# Shaping a nanobody against a PepSY domain-containing protein

The target is a PepSY domain-containing protein, possibly just one domain of it: MKKRYLLIIPVTIALLYISKDRMSMKHPKKVLDQTKQAYKDVTGSAINYTPEKIHKFGSITHVYRGMINTKTSTYEFIADCYSGELIDVFEIQPL

The starting nanobody, numbered sequentially along its chain, is: EVQLVESGGGLVQPGGSLTLSCAASGFTFIPTFMAWYRQAPGKKRELVAGIFDDGSTLYMDSVKGRFTISRDNAKNSVYLQMNSLRAEDTAVYYCAATTVRGGERYYYWGQGTLVTVSS

The predicted pose of the binder on its target:
């Protein structure tokens, strides 16, 4: 008697674990640390821990907003909460 | 009409303390980010400290542990407590606020208040 039932269960469980991991938001601190790696001479940084919803390409995207201060410039960034990838970066131009 | 009004600047000896205040008026929403910038003679304006509407803070490395930013969201006011002041802290200090409306960002600046740290 073959136990086809047991072979299906292990594969299904692995797929569920993979799906759960992909649905979790990254911690804001990890996103900030990831973002800082793209800049030289960082002299300060912060991220807002409260995610925002934005509309992009006809869908809702959850983002973190943060600031990077460098020796030469200050940047505001928006990053995807799930991947941590930069969506937008704005250089602050003081008057 | 939005206005940012700084106060608390002055002449102070090294090692002294000052508290800067910034009163904001004319906003219909709480600003997303409020900050202090400074500009020393011959230098670019630089971010000193900032605070998000959730209370998360940013400090430039040279002021960390000496300066404390705080905000009162009910009054749209931001404060900078400056301790252990050094000659290098001499600058014009500017209050700034950022708002987001309809997906657009708006930046507002005060006129500045002078801080002089000298013997």
């Amino acid at each position: 008697m073959k136990k086809r039932y047991l072979l299906i269960i292990p594969v299904t469980i692995a797929l569920l674990y993979i799906s759960k991991d992909r649905m979790s938001m990254k911690h804001p601190k990890k996103v900030l640390d990831q973002t800082k790696q793209a800049y030289k001479d960082v002299t300060g940084s912060a991220i807002n821990y409260t995610p925002e919803k934005i509309h992009k390409f006809g869908s809702i995207t959850h983002v973190y907003r943060g600031m990077i201060n460098t020796k030469t410039s200050t940047y505001e960034f928006i990053a995807d909460c799930y991947s941590g990838e930069l969506i937008d970066v704005f250089e602050i131009q003081p008057l | 009409e939005v206005q940012l009004v700084e106060s608390g600047g002055g002449l102070v000896q090294p090692g002294g303390s000052l508290t800067l205040s910034c009163a904001a008026s004319g906003f219909t929403f709480i600003p997303t980010f409020m900050a202090w910038y400074r500009q020393a003679p011959g230098k670019k304006r630089e971010l000193v400290a900032g605070i998000f509407d959730d209370g998360s803070t940013l400090y430039m490395d040279s002021v960390k542990g000496r300066f404390t930013i705080s905000r009162d969201n009910a009054k749209n006011s931001v404060y900078l407590q400056m301790n252990s002041l050094r000659a290098e802290d001499t600058a014009v200090y500017y209050c700034a606020a950022t708002t987001v409306r309809g997906g657009e960002r708006y930046y507002y600046w005060g006129q500045g208040t002078l801080v002089t740290v000298s013997s």

Nothing here has been measured at the bench: every structure and every effect on binding is a model's prediction.

## CDR3 and CDR1

What happens with Arg105→Tyr in the binder's CDR3? Predicted binding is far weaker. Arginine forms a salt bridge with target Glu76 and rests on target Phe90, despite the like charge of target Arg65 nearby. The tyrosine variant cannot be placed reliably, so blaming the loss of the charge is only an inference.

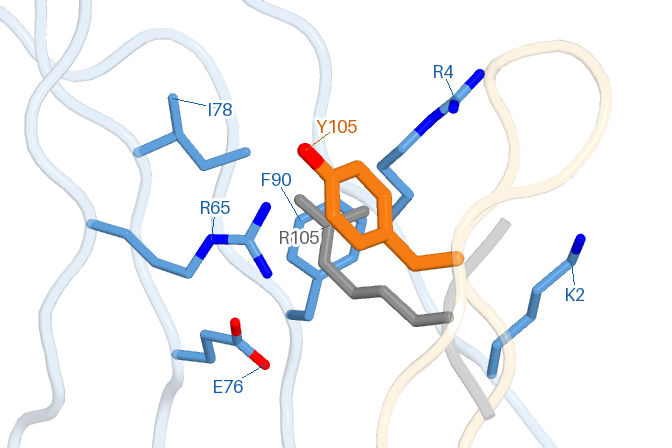
Arg105→Tyr near target Arg65, Glu76 and Phe90, with the old side chain in gray, the new one in orange and target residues in blue. These views use one predicted model apiece and draw its polar contacts as dashes; the description keeps to bonds found in a majority of the models.

How does Phe33→Arg in CDR1 fare together with Tyr107→His in CDR3? The pair underperforms badly in silico. In the starting binder, Phe33 lies against target Met67, while Tyr107 hydrogen-bonds to target Glu76 and touches target Ile92. A charge may suit the methionine surface poorly, but with two substitutions and no trustworthy pose, neither can be singled out.

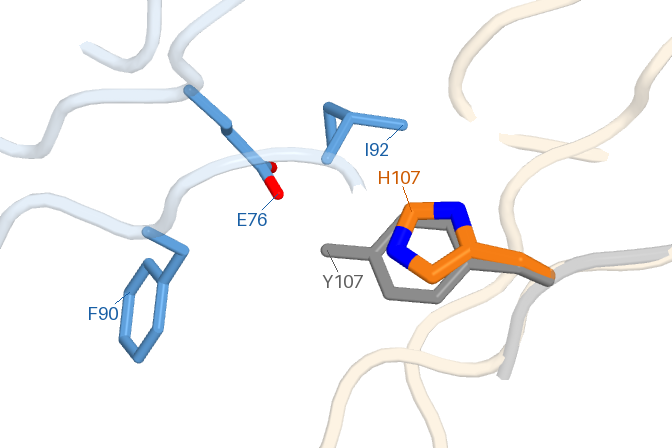
Tyr107→His laid onto the earlier pose, beside target Glu76, Phe90 and Ile92.

## CDR2 along target Gly44 to Tyr49

What does Asp54→Gly do in CDR2? The predicted effect is positive, and this variant becomes the working design. Aspartate sits against target Asn48 and hydrogen-bonds to the backbone of target Tyr49, whereas glycine only grazes Asn48. Elsewhere, binder Arg45 picks up target Leu95. These contacts do not readily explain the gain.

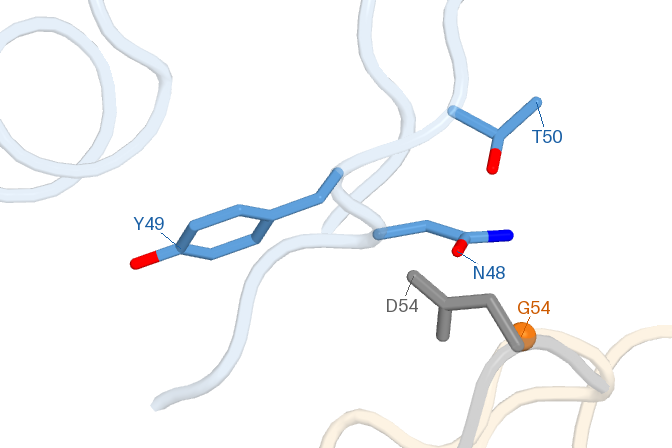
Asp54→Gly beside target Asn48, Tyr49 and Thr50.

What if Leu58→Phe in CDR2 accompanies Arg105→Tyr? The result is a poorer predicted binder than the working design. Like leucine, the phenylalanine covers target Gly44, Ser45 and Ala46, but it exchanges target Met67 for Asn69. The tyrosine hydrogen-bonds to target Glu52 and leans on target Arg65 and Ile78, giving up the salt bridge to Glu76. Several other contacts rearrange, and the cost cannot be divided between the substitutions.

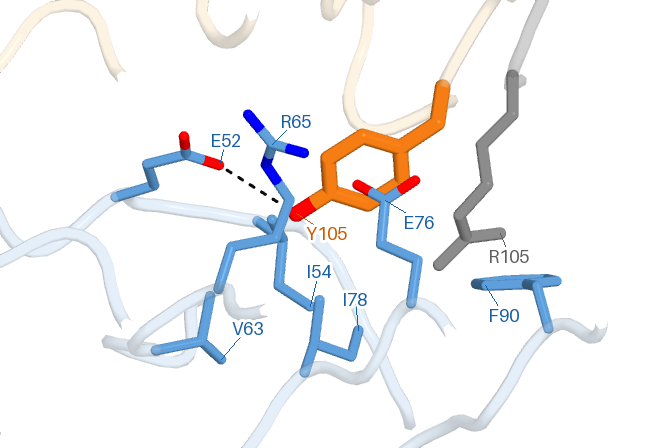
Arg105→Tyr among target Glu52, Arg65, Glu76, Ile78 and Phe90.

## Around target Arg65 and Met67

How does the smaller side chain of Phe33→Leu perform in CDR1? It is inferior by the score. Leucine still meets target Met67, but the nanobody shifts. Its framework gains contacts with target Met67, Thr72 and Thr74 and loses others with Asn69 and Leu95, while binder Phe52 leaves target Ala46. The aromatic ring may help set how the whole binder sits.

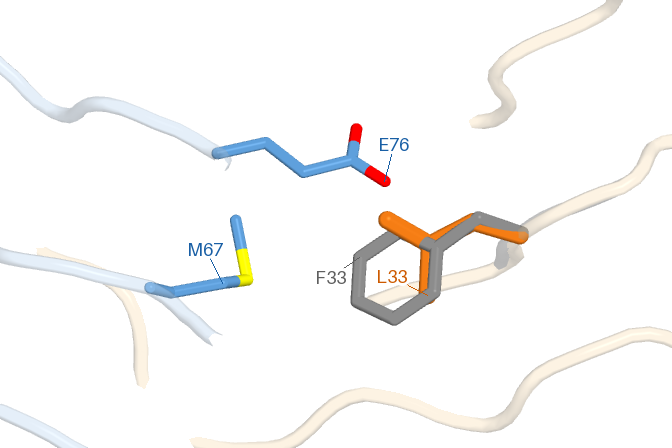
Phe33→Leu near target Met67 and Glu76, with the old binder laid onto the new pose.

What comes of combining Val100→Asp and Arg105→Tyr in CDR3? Predicted binding is much weaker. Valine rests on target Arg65, which the aspartate hardly reaches despite its opposite charge. The tyrosine does hydrogen-bond to Arg65 and keeps target Ile78, but the salt bridge to target Glu76 and the contact with Phe90 disappear. Either substitution could contribute.

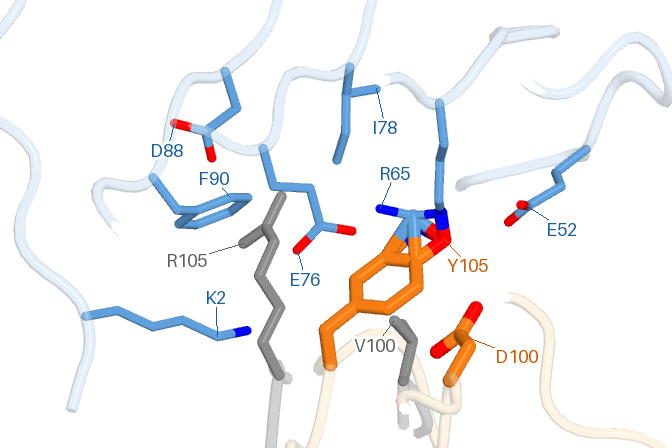
Val100→Asp and Arg105→Tyr near target Arg65, Glu76, Ile78 and Phe90.

And Thr32→Ile in CDR1 with Asp53→Asn in CDR2? This pair outperforms the working design by a wide margin in silico, and both substitutions carry forward. Threonine merely brushes target Arg65, whereas isoleucine settles against both Arg65 and target Glu52. Charged side chains have hydrocarbon stems that a nonpolar neighbor can cover. Asparagine keeps the hydrogen bond that aspartate makes to target Asn48 while removing a negative charge. The added packing is a plausible reason for the gain, although this step does not isolate it.

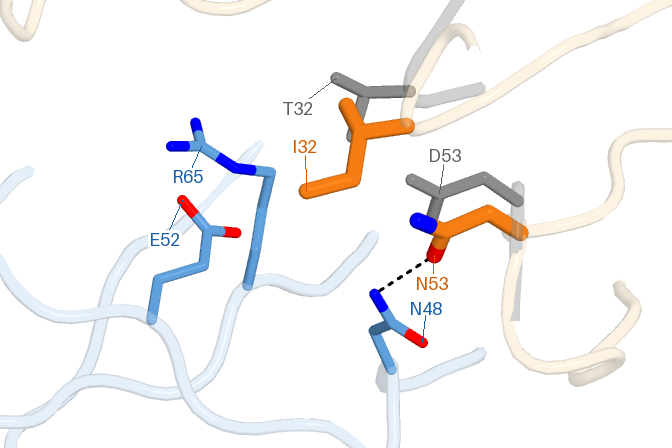
Thr32→Ile and Asp53→Asn with target Asn48, Glu52 and Arg65.

Where does Phe33→Arg lead when paired with Ser56→Thr in CDR2? The predicted effect is strongly negative. In the working design, Phe33 covers target Met67 and Ser56 hydrogen-bonds to the backbone of target Ile47. The variant has no dependable pose. That echoes the earlier pair containing Phe33→Arg and casts suspicion on the arginine, without clearing the threonine.

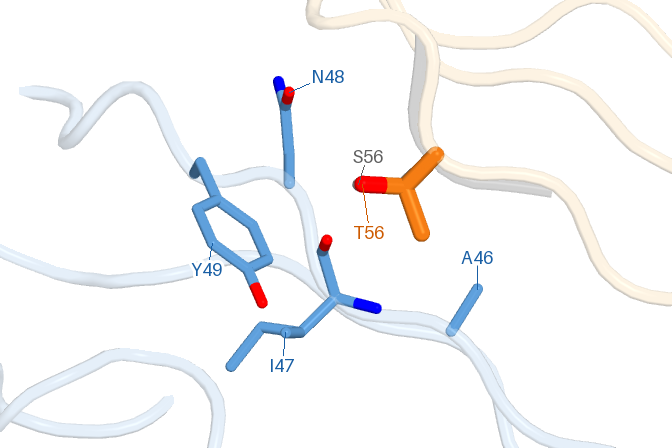
Ser56→Thr laid onto the earlier pose, alongside target Ala46 to Tyr49.

## CDR3 at target Glu76

What does Thr98→Leu bring to CDR3? It makes a better predicted binder and joins the working design. Threonine scarcely reaches target Glu76, while the longer leucine lies against it. That closer fit appears to outweigh three losses elsewhere: binder Arg45 leaves target Leu95, binder Tyr107 leaves target Phe90, and binder Arg105 gives up a salt bridge with target Asp88.

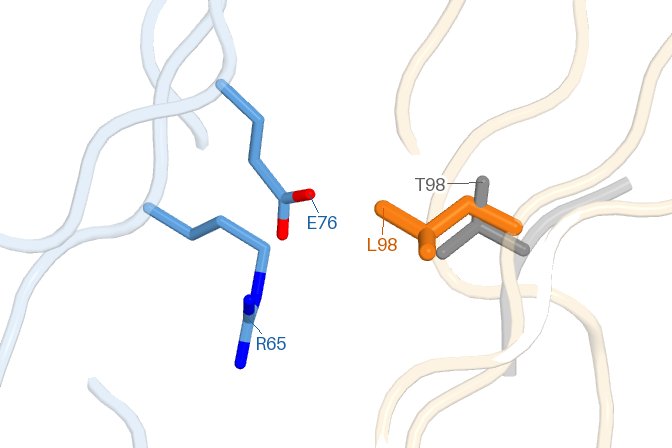
Thr98→Leu beside target Arg65 and Glu76.

## Between target Asn48 and Met67

What if Gly54→Asp restores the original CDR2 residue? Predicted binding is essentially unchanged, so glycine stays. Aspartate recovers its contact with target Asn48 and its hydrogen bond to the backbone of Tyr49, and binder Leu58 gains target Met67. The earlier advantage of glycine therefore seems to depend on the surrounding sequence, and extra contacts need not bring a benefit.

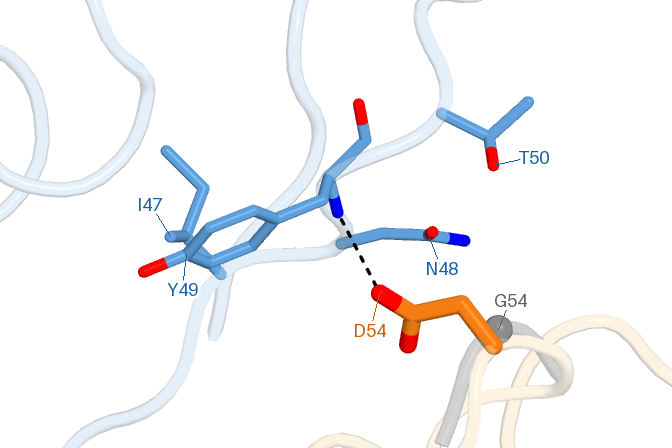
Gly54→Asp alongside target Ile47 to Thr50.

How does adding a hydroxyl through Phe52→Tyr affect CDR2? The variant is far inferior by the score. Both rings touch target Ala46 to Asn48 and Arg65 to Met67, and tyrosine adds hydrogen bonds to the backbone of Gly66 and Met67. Meanwhile binder Leu98 loses target Glu76, and binder Leu58 gains Met67. Burying a hydroxyl takes room and strips away its water, which may cost more here than the new bonds repay.

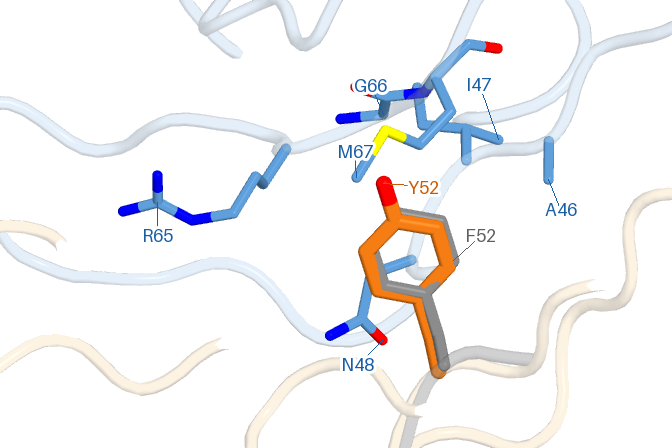
Phe52→Tyr with target Ala46 to Asn48 and Arg65 to Met67.

What about a smaller residue there, with Phe52→Val? Predicted binding is far weaker. Valine keeps target Ala46 to Asn48 and Met67 but falls short of Arg65 and Gly66. Binder Ile32 loses target Glu52, and binder Asn53 now bonds to target Asn48 through its backbone instead. Together with the tyrosine result, this suggests a site suited to a large, wholly nonpolar ring.

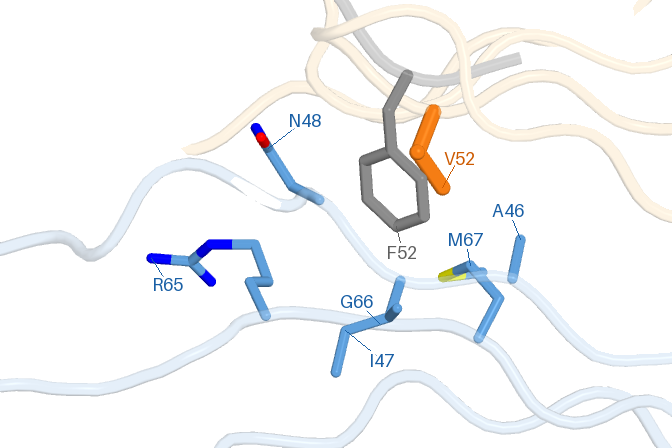
Phe52→Val with target Ala46 to Asn48 and Arg65 to Met67.

How does a polar amide fare in CDR1, with Phe33→Asn? It underperforms heavily in silico. Asparagine only skims target Met67, where phenylalanine makes solid contact. Binder Leu47 and Leu58 both pick up that methionine, evidently without compensating. All the replacements tried at position 33 are consistent with a preference for a broad hydrophobic face.

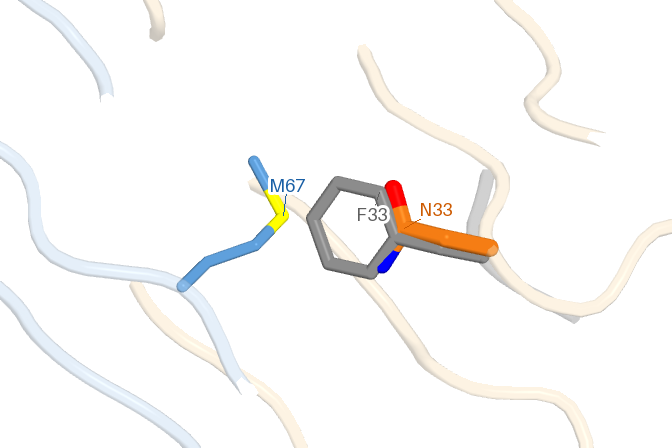
Phe33→Asn next to target Met67.

What follows from Asn53→Ser in CDR2? The predicted effect is about neutral, and the working design keeps asparagine. The shorter serine loses the hydrogen bond to target Asn48, but the backbone of binder Gly54 forms one with the same residue. One bond may simply stand in for the other.

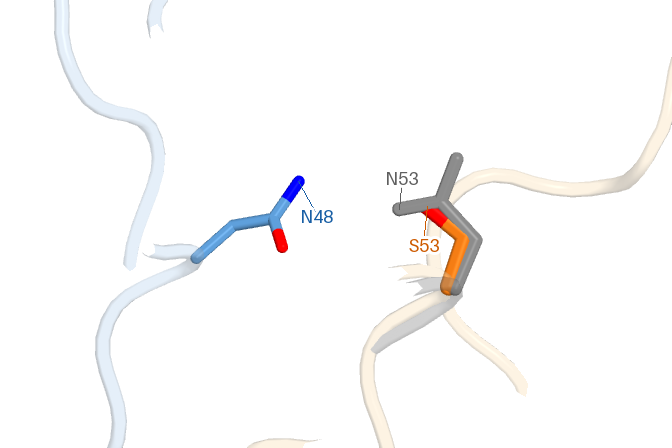
Asn53→Ser next to target Asn48.

## CDR1 and CDR2 on the target's strands

What does a negative charge do in CDR1, with Ile32→Glu? The variant is a poorer predicted binder. Isoleucine lies against target Glu52 and Arg65, whereas glutamate makes only glancing contact with Glu52 and forms no salt bridge with Arg65. Lost packing is a likely cause, perhaps compounded by repulsion between the two glutamates.

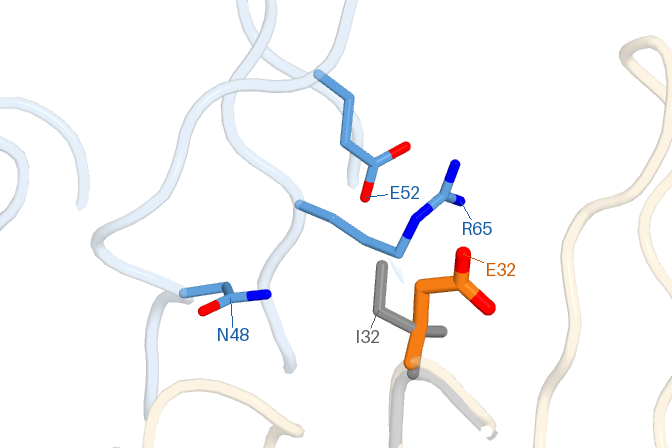
Ile32→Glu near target Asn48, Glu52 and Arg65.

How does CDR2 respond to Leu58→Trp? Predicted binding is much weaker. Tryptophan covers target Gly44 to Ala46 as leucine does and extends to target Asn69, while binder Asp61 loses target Thr43. These small target residues leave the strand's backbone close to the binder, so a bulky ring may prop the surfaces apart. The earlier pair containing Leu58→Phe fits that reading but cannot confirm it.

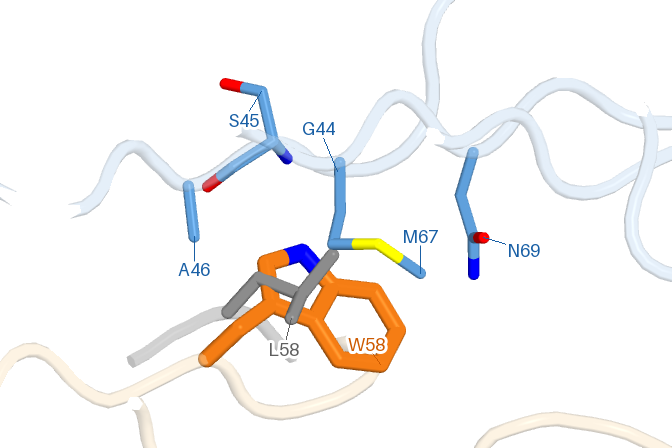
Leu58→Trp with target Gly44 to Ala46, Met67 and Asn69.

What happens when Ser56→Phe in CDR2 joins Leu98→Lys in CDR3? The predicted effect is large and negative. Phenylalanine has no hydroxyl to reproduce serine's hydrogen bond to the backbone of target Ile47. Lysine replaces the leucine resting on target Glu76 and could in principle pair with that acid. With no reliable pose, however, the new contacts and each substitution's share remain unknown.

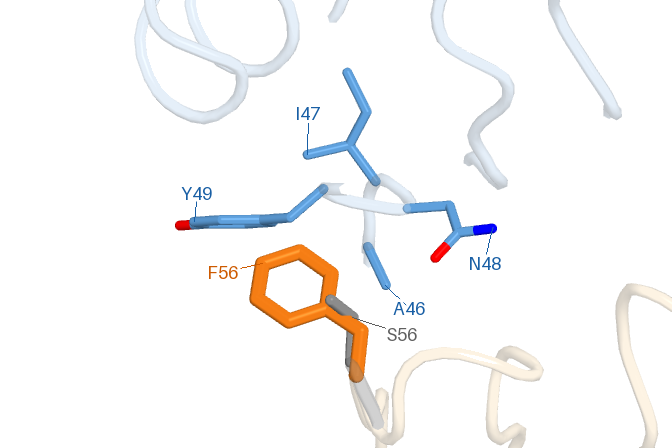
Ser56→Phe laid onto the earlier pose, alongside target Ala46 to Tyr49.

## The charged patch of target Glu52, Arg65 and Glu76

How does a nonpolar side chain perform in CDR3, with Arg105→Leu? It is markedly inferior by the score. Arginine touches target Phe90 and forms a salt bridge with target Glu76, while the leucine variant yields no convincing arrangement. Like tyrosine, leucine removes the like charge beside target Arg65, but arginine's pairing with Glu76 seems to matter more.

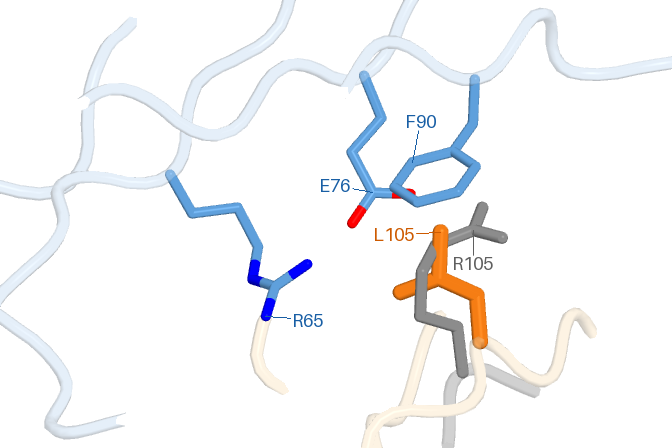
Arg105→Leu laid onto the earlier pose, near target Arg65, Glu76 and Phe90.

What does Ile32→Asp do in CDR1? It gives a far poorer predicted binder. Isoleucine's contacts with target Glu52 and Arg65 vanish, and aspartate finds no stable partner. Binder Asn53 also loses its hydrogen bond to target Asn48, although the backbone of binder Leu47 gains one to target Asn69. As with glutamate, the position appears to reward nonpolar packing over a charge opposite to that of Arg65.

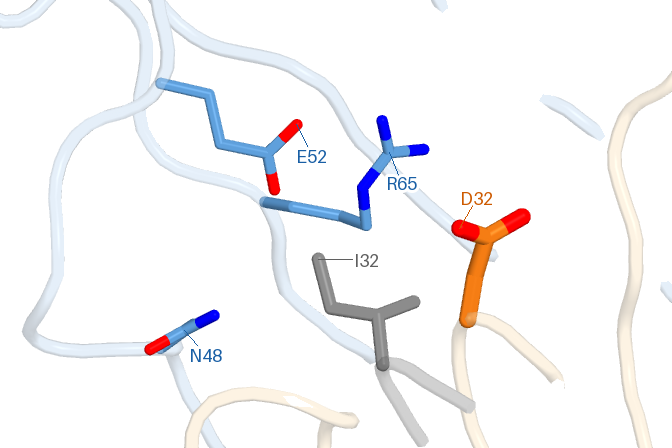
Ile32→Asp near target Asn48, Glu52 and Arg65.

## The whole interface

The best design overall carries Thr32→Ile, Asp53→Asn, Asp54→Gly and Thr98→Leu. It far outperforms the starting nanobody in silico, and its interface is predicted with confidence.

Its sequence is: EVQLVESGGGLVQPGGSLTLSCAASGFTFIPIFMAWYRQAPGKKRELVAGIFNGGSTLYMDSVKGRFTISRDNAKNSVYLQMNSLRAEDTAVYYCAALTVRGGERYYYWGQGTLVTVSS

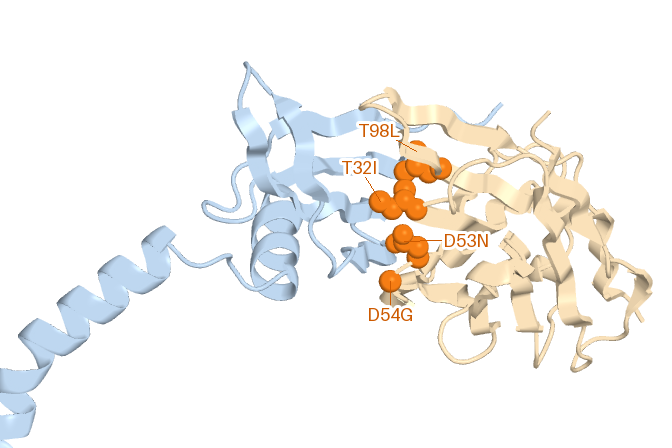
The final complex, with the target in pale blue, the binder in pale orange and the side chains that differ from the start as orange spheres.

The predictions favor a binder built around two phenylalanines, with Phe52 spanning target Ala46 to Asn48 and Arg65 to Met67, and Phe33 on Met67. Around them, they favor medium-sized nonpolar side chains: Ile32 against target Glu52 and Arg65, Leu98 against target Glu76, and Leu58 over target Gly44 to Ala46. The charge to keep is binder Arg105, paired with target Glu76.

Binder Ser56 adds a hydrogen bond to the backbone of target Ile47, and binder Tyr107 rests on target Ile92, though neither is varied alone. Framework residues Arg45, Leu47, Asp61 and Trp109 complete the footprint. Binder positions 53 and 54 look more forgiving, accepting asparagine or serine and glycine or aspartate, respectively, in the final setting.

On the binder, the predictions argue against acids at position 32, smaller or polar residues at 33, shrinking or hydroxylating the ring at 52, a bulky ring at 58, and neutral replacements at 105. For this target, they favor close nonpolar fit and a well-placed salt bridge over simply adding hydrogen bonds.